Mutating a nanobody against SdhE

The target is the FAD assembly factor SdhE from Alphaproteobacteria: MTGTKRSSEGLDAHRRKLLFRSWHRGMREMDLILGTFADAEIGTLTADEIDQYERLLDIVDTEFLPLVTGERPVPAEIDCAVLQKILASRRTMTF

The starting nanobody, numbered sequentially along its chain, is: DVQLVESGGGLVQPGGSLRLSCAASESIISRKSMAWYRQGPGEQRELVAVIWPDDDTNYADSVKGRFTISRDNAKNMVYLLMSNLRPEDTAVYYCNRLLRGPWGQGTQVTVSS

Co-folded model of the target and the binder:
């Protein structure tokens, strides 16, 4: 599955770019995890949280996926409010 | 390398039930994200169900309420209990880690009257 289930109306350009990036990682499982998170949250994240999310999206999928699944502990240097929100969003993930 | 072997498929009538099993060659299922996928004729392989390291679960909308993923860490097994099967559930079913490794041969499920 490749694609948002939300409208991008009302999102500024930065949030629209991150929403697109969330769904277009190139790894289906990562697209689902990040895309469903972004569908729900991208419009309500604060400016600081958007900057956090952008930095997280720069992590390559092979490193990031085991962190977001909970299989590997999160290093202190990347543990942030947005990452905790991503981990929590799994409980309501749909596909 | 770790091998995952699917079994339990077969021919079943609509409304029927099957339990699929996924055996791992090593103790790798505990505390991992495990998933079932399926691939229908001429279709892309699609994610069906996930069980997370904390045993929380998620399902594709098309199977929610009918399928249950579970695991037995002591036996190194993952299961998919399928109930109220429909013809559209016909597919080859595969298990894998969510951080995908090599695919097994899968197990065929055919739902037909």
């Amino acid at each position: 599955m490749t694609g948002t289930k939300r409208s991008s109306e009302g999102l500024d350009a930065h949030r629209r770019k991150l929403l697109f990036r969330s769904w277009h990682r190139g790894m289906r499982e990562m697209d689902l995890i990040l895309g469903t998170f972004a569908d729900a949250e991208i419009g309500t994240l604060t400016a600081d949280e958007i900057d956090q999310y952008e930095r997280l999206l720069d992590i390559v999928d092979t490193e990031f996926l085991p962190l977001v699944t909970g299989e590997r502990p999160v290093p202190a240097e990347i543990d942030c409010a947005v990452l905790q929100k991503i981990l929590a969003s799994r409980r309501t993930m749909t596909f | 390398d770790v091998q995952l072997v699917e079994s339990g498929g077969g021919l079943v009538q609509p409304g029927g039930s099957l339990r699929l099993s996924c055996a791992a060659s090593e103790s790798i299922i505990s505390r991992k994200s495990m998933a079932w996928y399926r691939q229908g004729p001429g279709e892309q392989r699609e994610l069906v169900a996930v069980i997370w390291p904390d045993d929380d679960t998620n399902y594709a909308d098309s199977v929610k309420g009918r399928f249950t993923i579970s695991r037995d860490n002591a036996k190194n097994m993952v299961y998919l209990l399928m109930s109220n099967l429909r013809p559209e559930d016909t597919a080859v079913y595969y298990c894998n880690r969510l951080l995908r490794g090599p695919w097994g041969q899968g197990t065929q499920v055919t739902v037909s009257s």

All structures and binding outcomes here are computed predictions, not measurements.

What does isoleucine in place of Leu98, in the nanobody's CDR3, do? Prediction: affinity stays about the same. Leucine rests against the target's Glu29, and isoleucine keeps that contact while also reaching Leu65. Rearranging the same aliphatic bulk seems to matter little, so the starting design remains the incumbent, the best so far.

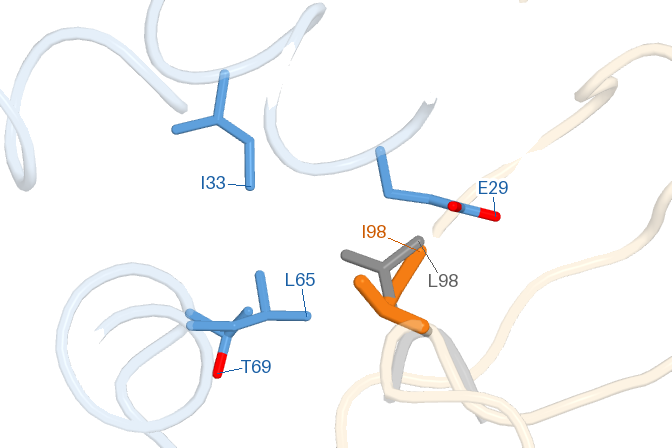
Isoleucine in place of Leu98, with the old side chain gray, the new one orange and the target's Glu29, Ile33, Leu65 and Thr69 blue. Only one of the repeated predictions is pictured each time, with dashes for its possible hydrogen bonds; the text goes by what most predictions agree on, which may be fewer bonds.

How about tyrosine in place of Arg100, also in CDR3? Prediction: computed binding goes down. Arginine forms a salt bridge with the target's Glu29, whereas the uncharged tyrosine finds no lasting partner. The nanobody's Ser33 also loses a hydrogen bond to the target's Glu71. Positive charge probably suits this acidic patch, and Arg100 stays.

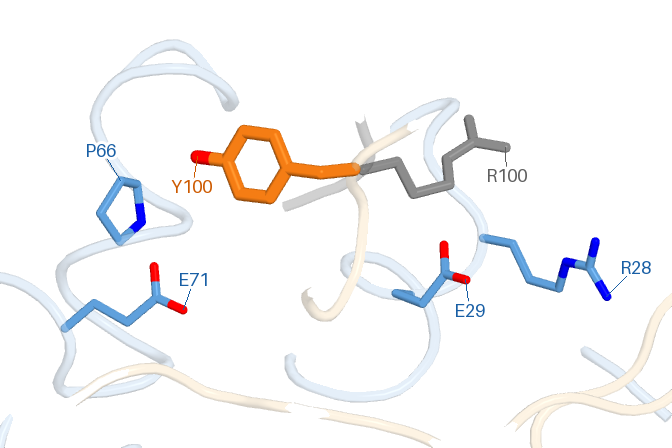
Tyrosine in place of Arg100, near the target's Arg28, Glu29, Pro66 and Glu71.

What happens with threonine in place of Trp52, in CDR2? Prediction: affinity decreases sharply. The tryptophan spans the target's Ile33, Thr69, Arg90 and Met93, and with threonine the nanobody cannot be placed reliably at all. A small side chain presumably cannot cover that surface, so the mutation is dropped.

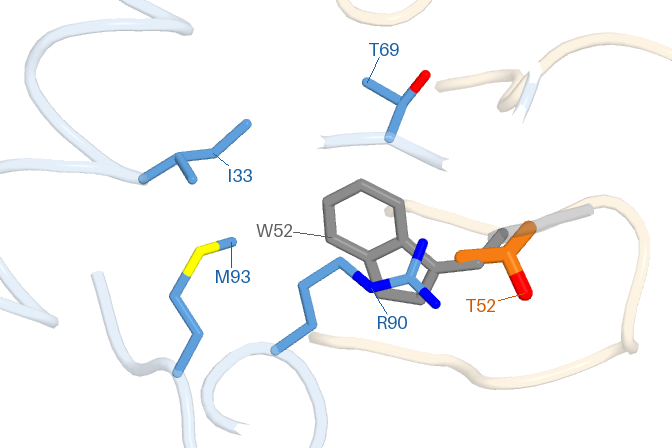
Threonine in place of Trp52, laid onto the earlier pose beside the target's Ile33, Thr69, Arg90 and Met93.

And asparagine in place of Arg97, in CDR3? Prediction: computed binding is essentially unchanged. A salt bridge to the target's Glu71 becomes a hydrogen bond, and the nanobody's Lys32 loses contact with that glutamate. A neutral polar partner appears sufficient here, but with nothing gained the incumbent stands.

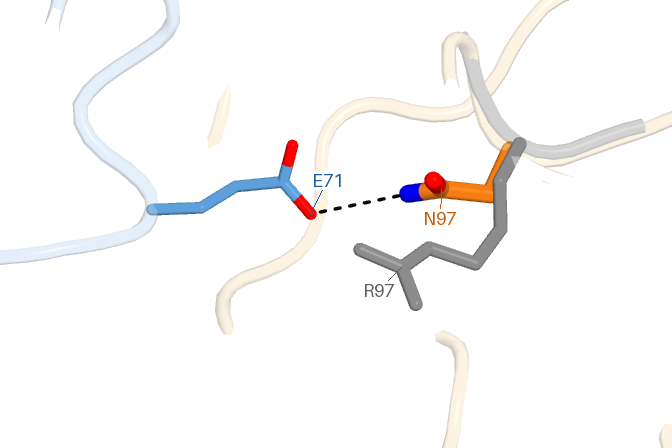
Asparagine in place of Arg97, beside the target's Glu71.

What comes of phenylalanine in place of Leu98? Prediction: affinity increases. The ring keeps leucine's contact with the target's Glu29 and adds Ile33 and Thr69. Elsewhere, the nanobody's Leu99 picks up the target's Met27, and its Asn58 picks up Phe95. A broad ring may fill this space better than leucine or isoleucine. The Phe98 design becomes the incumbent.

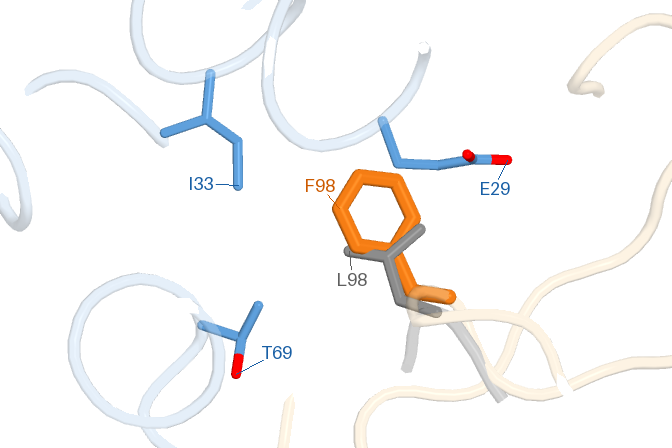
Phenylalanine in place of Leu98, with the target's Glu29, Ile33 and Thr69.

How does glycine in place of Lys32, in CDR1, fare? Prediction: this step weakens binding. Lysine lies along the target's Glu71, which glycine hardly reaches, and the neighboring Ser33 loses a hydrogen bond to the same glutamate. A side chain here probably helps seat the loop, and the glycine is discarded.

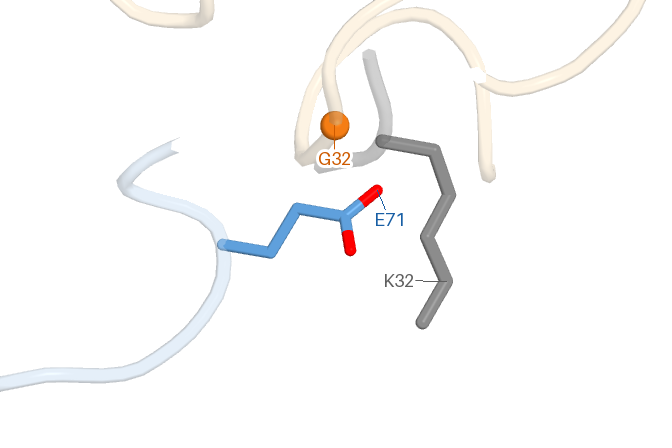
Glycine in place of Lys32, beside the target's Glu71.

What about isoleucine in place of Pro53, in CDR2? Prediction: computed binding goes down. Both residues touch the target's Gly70 and Glu71, while the nanobody's Leu99 trades Met27 for Glu71 on the target. These contacts do little to explain the loss, though proline's rigid ring may help shape CDR2. Pro53 stays.

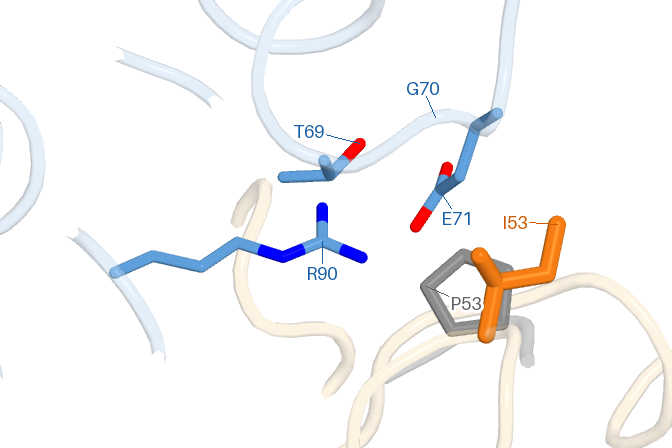
Isoleucine in place of Pro53, near the target's Thr69, Gly70, Glu71 and Arg90.

What follows from leucine in place of Lys32? Prediction: binding strengthens. Leucine sits against the target's Glu71 just as lysine does, so the contacts alone do not account for the gain. Taken with the glycine result, this suggests that the position needs nonpolar bulk more than charge. Leu32 joins Phe98 in the incumbent.

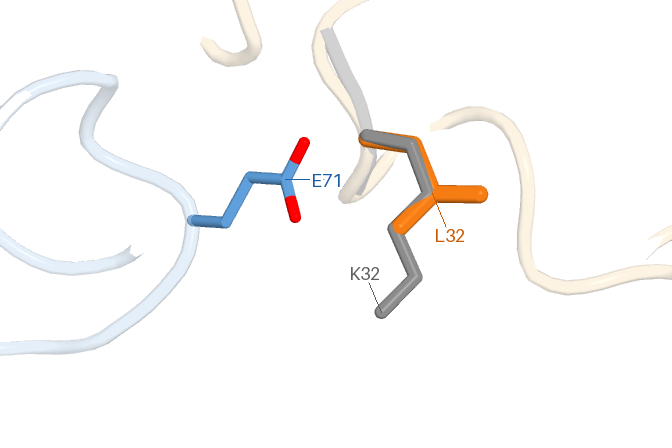
Leucine in place of Lys32, beside the target's Glu71.

With Leu32 present, what does isoleucine in place of Pro53 do? Prediction: affinity decreases again. This time isoleucine touches the target's Glu71 but misses Gly70, and the nanobody's Leu99 and Arg100 both leave the target's Met27. The same result in two backgrounds supports a structural role for the proline, which is retained.

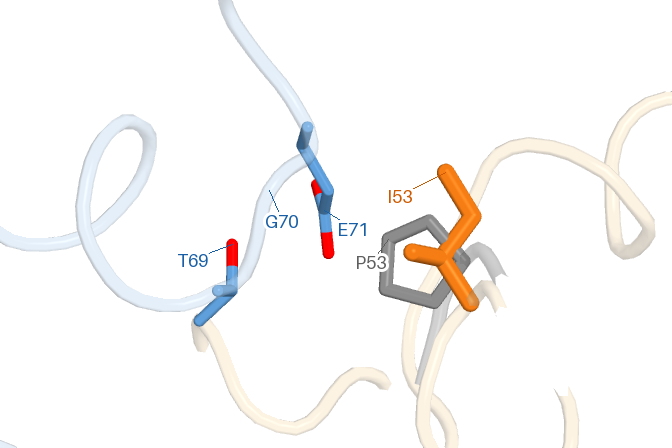
Isoleucine in place of Pro53, near the target's Thr69, Gly70 and Glu71.

Does glutamate in place of Asp54, in CDR2, make a difference? Prediction: affinity holds about level. In the incumbent, aspartate only grazes the target's Arg90, and the longer glutamate forms a salt bridge with it. The cost of ordering a flexible side chain and shedding its water may cancel the benefit. The incumbent is unchanged.

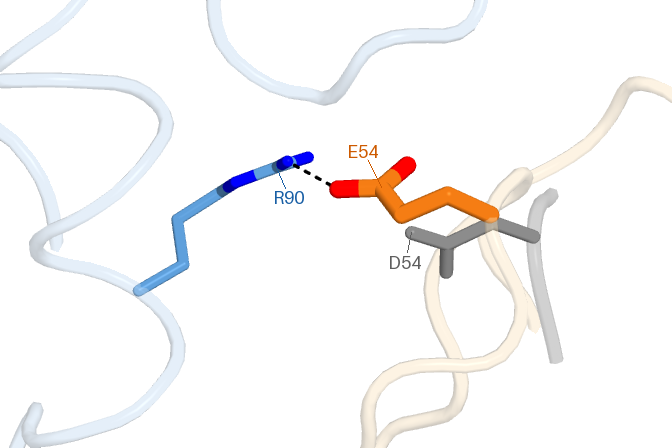
Glutamate in place of Asp54, beside the target's Arg90.

What is the effect of phenylalanine in place of Asn58, in CDR2? Prediction: computed binding goes down steeply. Asparagine hydrogen-bonds to the target's backbone at Arg90 and Met93 and nestles against Met93 and Phe95. Phenylalanine cannot make those bonds and touches only Arg91. The nanobody shifts, and its Tyr37 loses a hydrogen bond to the target's Glu29. Asn58 stays.

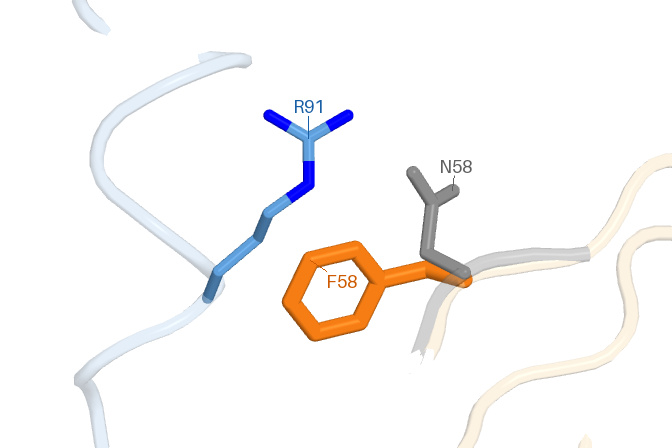
Phenylalanine in place of Asn58, beside the target's Arg91, with the old binder laid onto the new pose.

And glutamine in place of Asn58? Prediction: there is little change in affinity. The longer amide still bonds to the target's backbone, now at Arg90 and Arg91, and still touches Phe95. Extra length seems tolerated when the amide is preserved, but the incumbent keeps its asparagine.

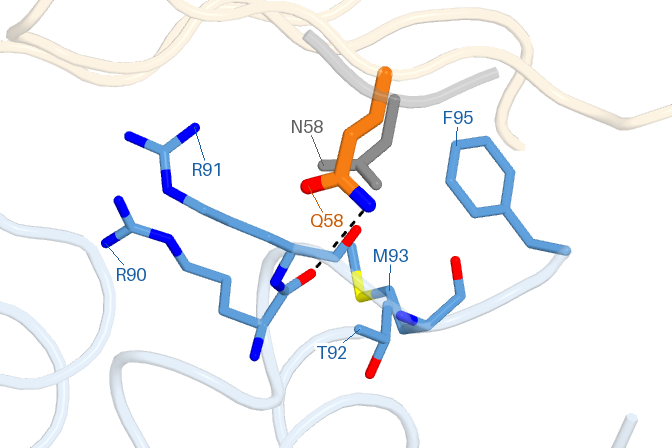
Glutamine in place of Asn58, with the target's Arg90, Arg91, Thr92, Met93 and Phe95.

How about methionine in place of Asn58? Prediction: binding weakens greatly. Methionine retains the contacts with the target's Met93 and Phe95 but gives up the backbone hydrogen bonds, and the nanobody's Trp52 loses touch with Met93. Across the variants here, those bonds look like the requirement, with nonpolar contact no substitute. The mutation is rejected.

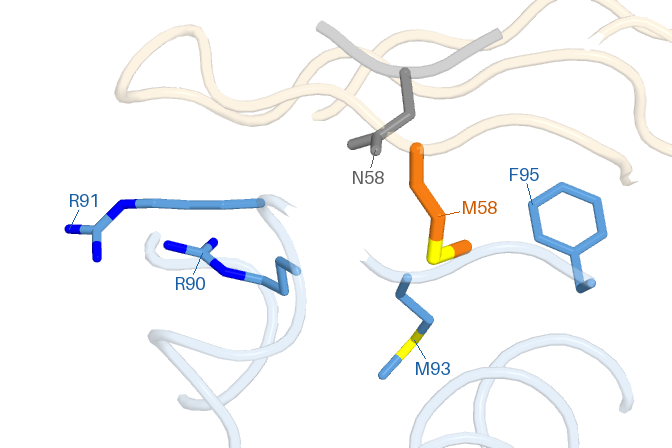
Methionine in place of Asn58, with the target's Arg90, Arg91, Met93 and Phe95.

What does phenylalanine in place of Tyr59, in CDR2, bring? Prediction: computed binding hardly moves. Either ring only brushes the target's Phe95, so the tyrosine hydroxyl probably contributes little to the interface. The incumbent carries on.

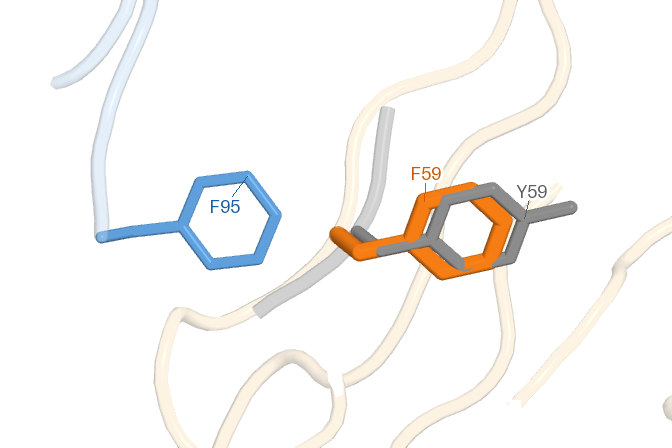
Phenylalanine in place of Tyr59, near the target's Phe95.

What happens with histidine in place of Trp52? Prediction: affinity decreases by a wide margin. Where tryptophan covers the target's Ile33, Thr69, Arg90 and Met93, histidine, like threonine, yields no dependable binding arrangement. A smaller, more polar ring apparently cannot stand in for the broad indole, and Trp52 remains.

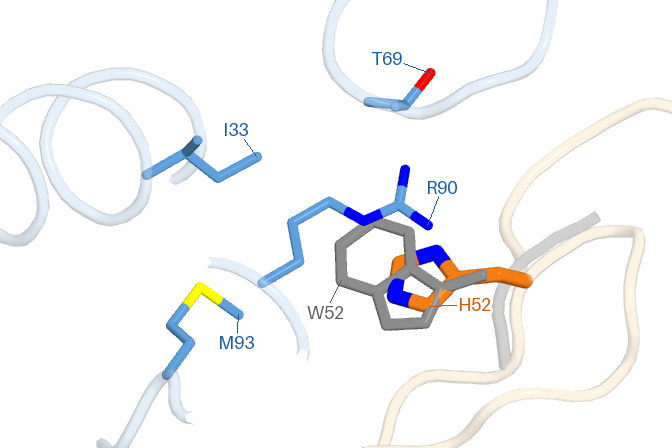
Histidine in place of Trp52, laid onto the earlier pose beside the target's Ile33, Thr69, Arg90 and Met93.

What about glycine in place of Leu99, in CDR3? Prediction: computed binding goes up. Leucine touches the target's Met27, Met30, Leu65, Pro66 and Thr69, while glycine merely skims Met27, Glu29 and Leu65. The nanobody's Arg100 also gives up its salt bridge to Glu29 and now pairs with the target's Glu71. Lost contacts do not explain a gain, but glycine may let the loop settle with less strain. Gly99 enters the incumbent.

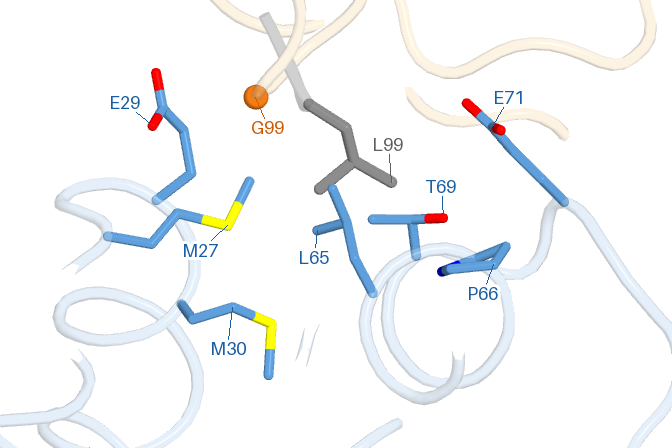
Glycine in place of Leu99, among the target's Met27, Glu29, Met30, Leu65, Pro66, Thr69 and Glu71.

How does leucine in place of Ser33, in CDR1, fare? Prediction: this step weakens binding substantially. Serine hydrogen-bonds to the backbone of the target's Thr69 and, through its own backbone, to Glu71. Leucine loses both bonds and simply leans on Thr69, while the nanobody's Trp52 loses the target's Thr69 and Met93. The spot seems too tight and polar for leucine, so Ser33 stays.

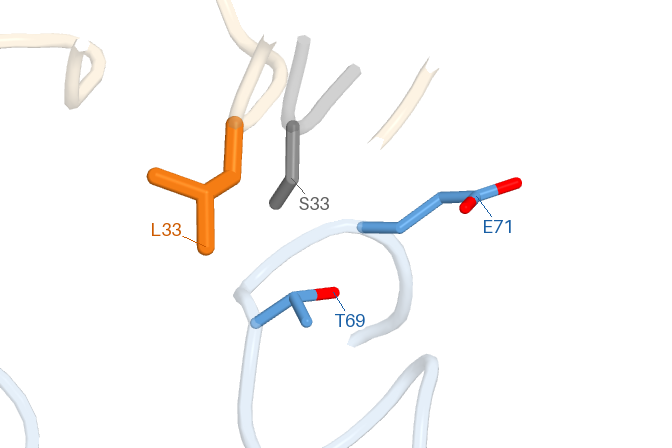
Leucine in place of Ser33, with the target's Thr69 and Glu71.

The best design overall carries Leu32, Phe98 and Gly99. Its interface is modelled with confidence, and its predicted affinity is far above that of the start.

Its sequence is: DVQLVESGGGLVQPGGSLRLSCAASESIISRLSMAWYRQGPGEQRELVAVIWPDDDTNYADSVKGRFTISRDNAKNMVYLLMSNLRPEDTAVYYCNRFGRGPWGQGTQVTVSS

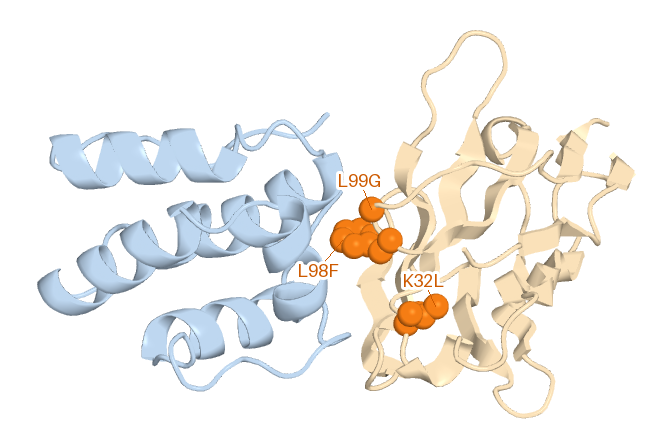
The final complex, with the target pale blue, the nanobody pale orange and the side chains that differ from the start as orange spheres.

For this face of SdhE, the predictions favor large aromatic side chains at two nanobody positions: Trp52 against the target's Thr69, Arg90 and Met93, and Phe98 against its Glu29, Ile33 and Thr69. They favor polar side chains where the target offers its backbone, namely serine at nanobody position 33 and an amide at 58. Around the target's Glu71, they favor the nanobody's Leu32, Pro53 and Arg100, with arginine or asparagine at 97 and glycine at 99. The nanobody's Tyr37 also bonds to the target's Glu29, and its Leu47, Ala60 and Asp61 hold Phe95, though these positions go untested.

The changes to avoid, by the same predictions, are shrinking Trp52, putting nonpolar bulk at 33 or 58, and introducing glycine at 32, isoleucine at 53 or tyrosine at 100. Extra contact is no guarantee of stronger computed binding: a salt bridge at 54 adds nothing clear, while position 99 does better without its side chain.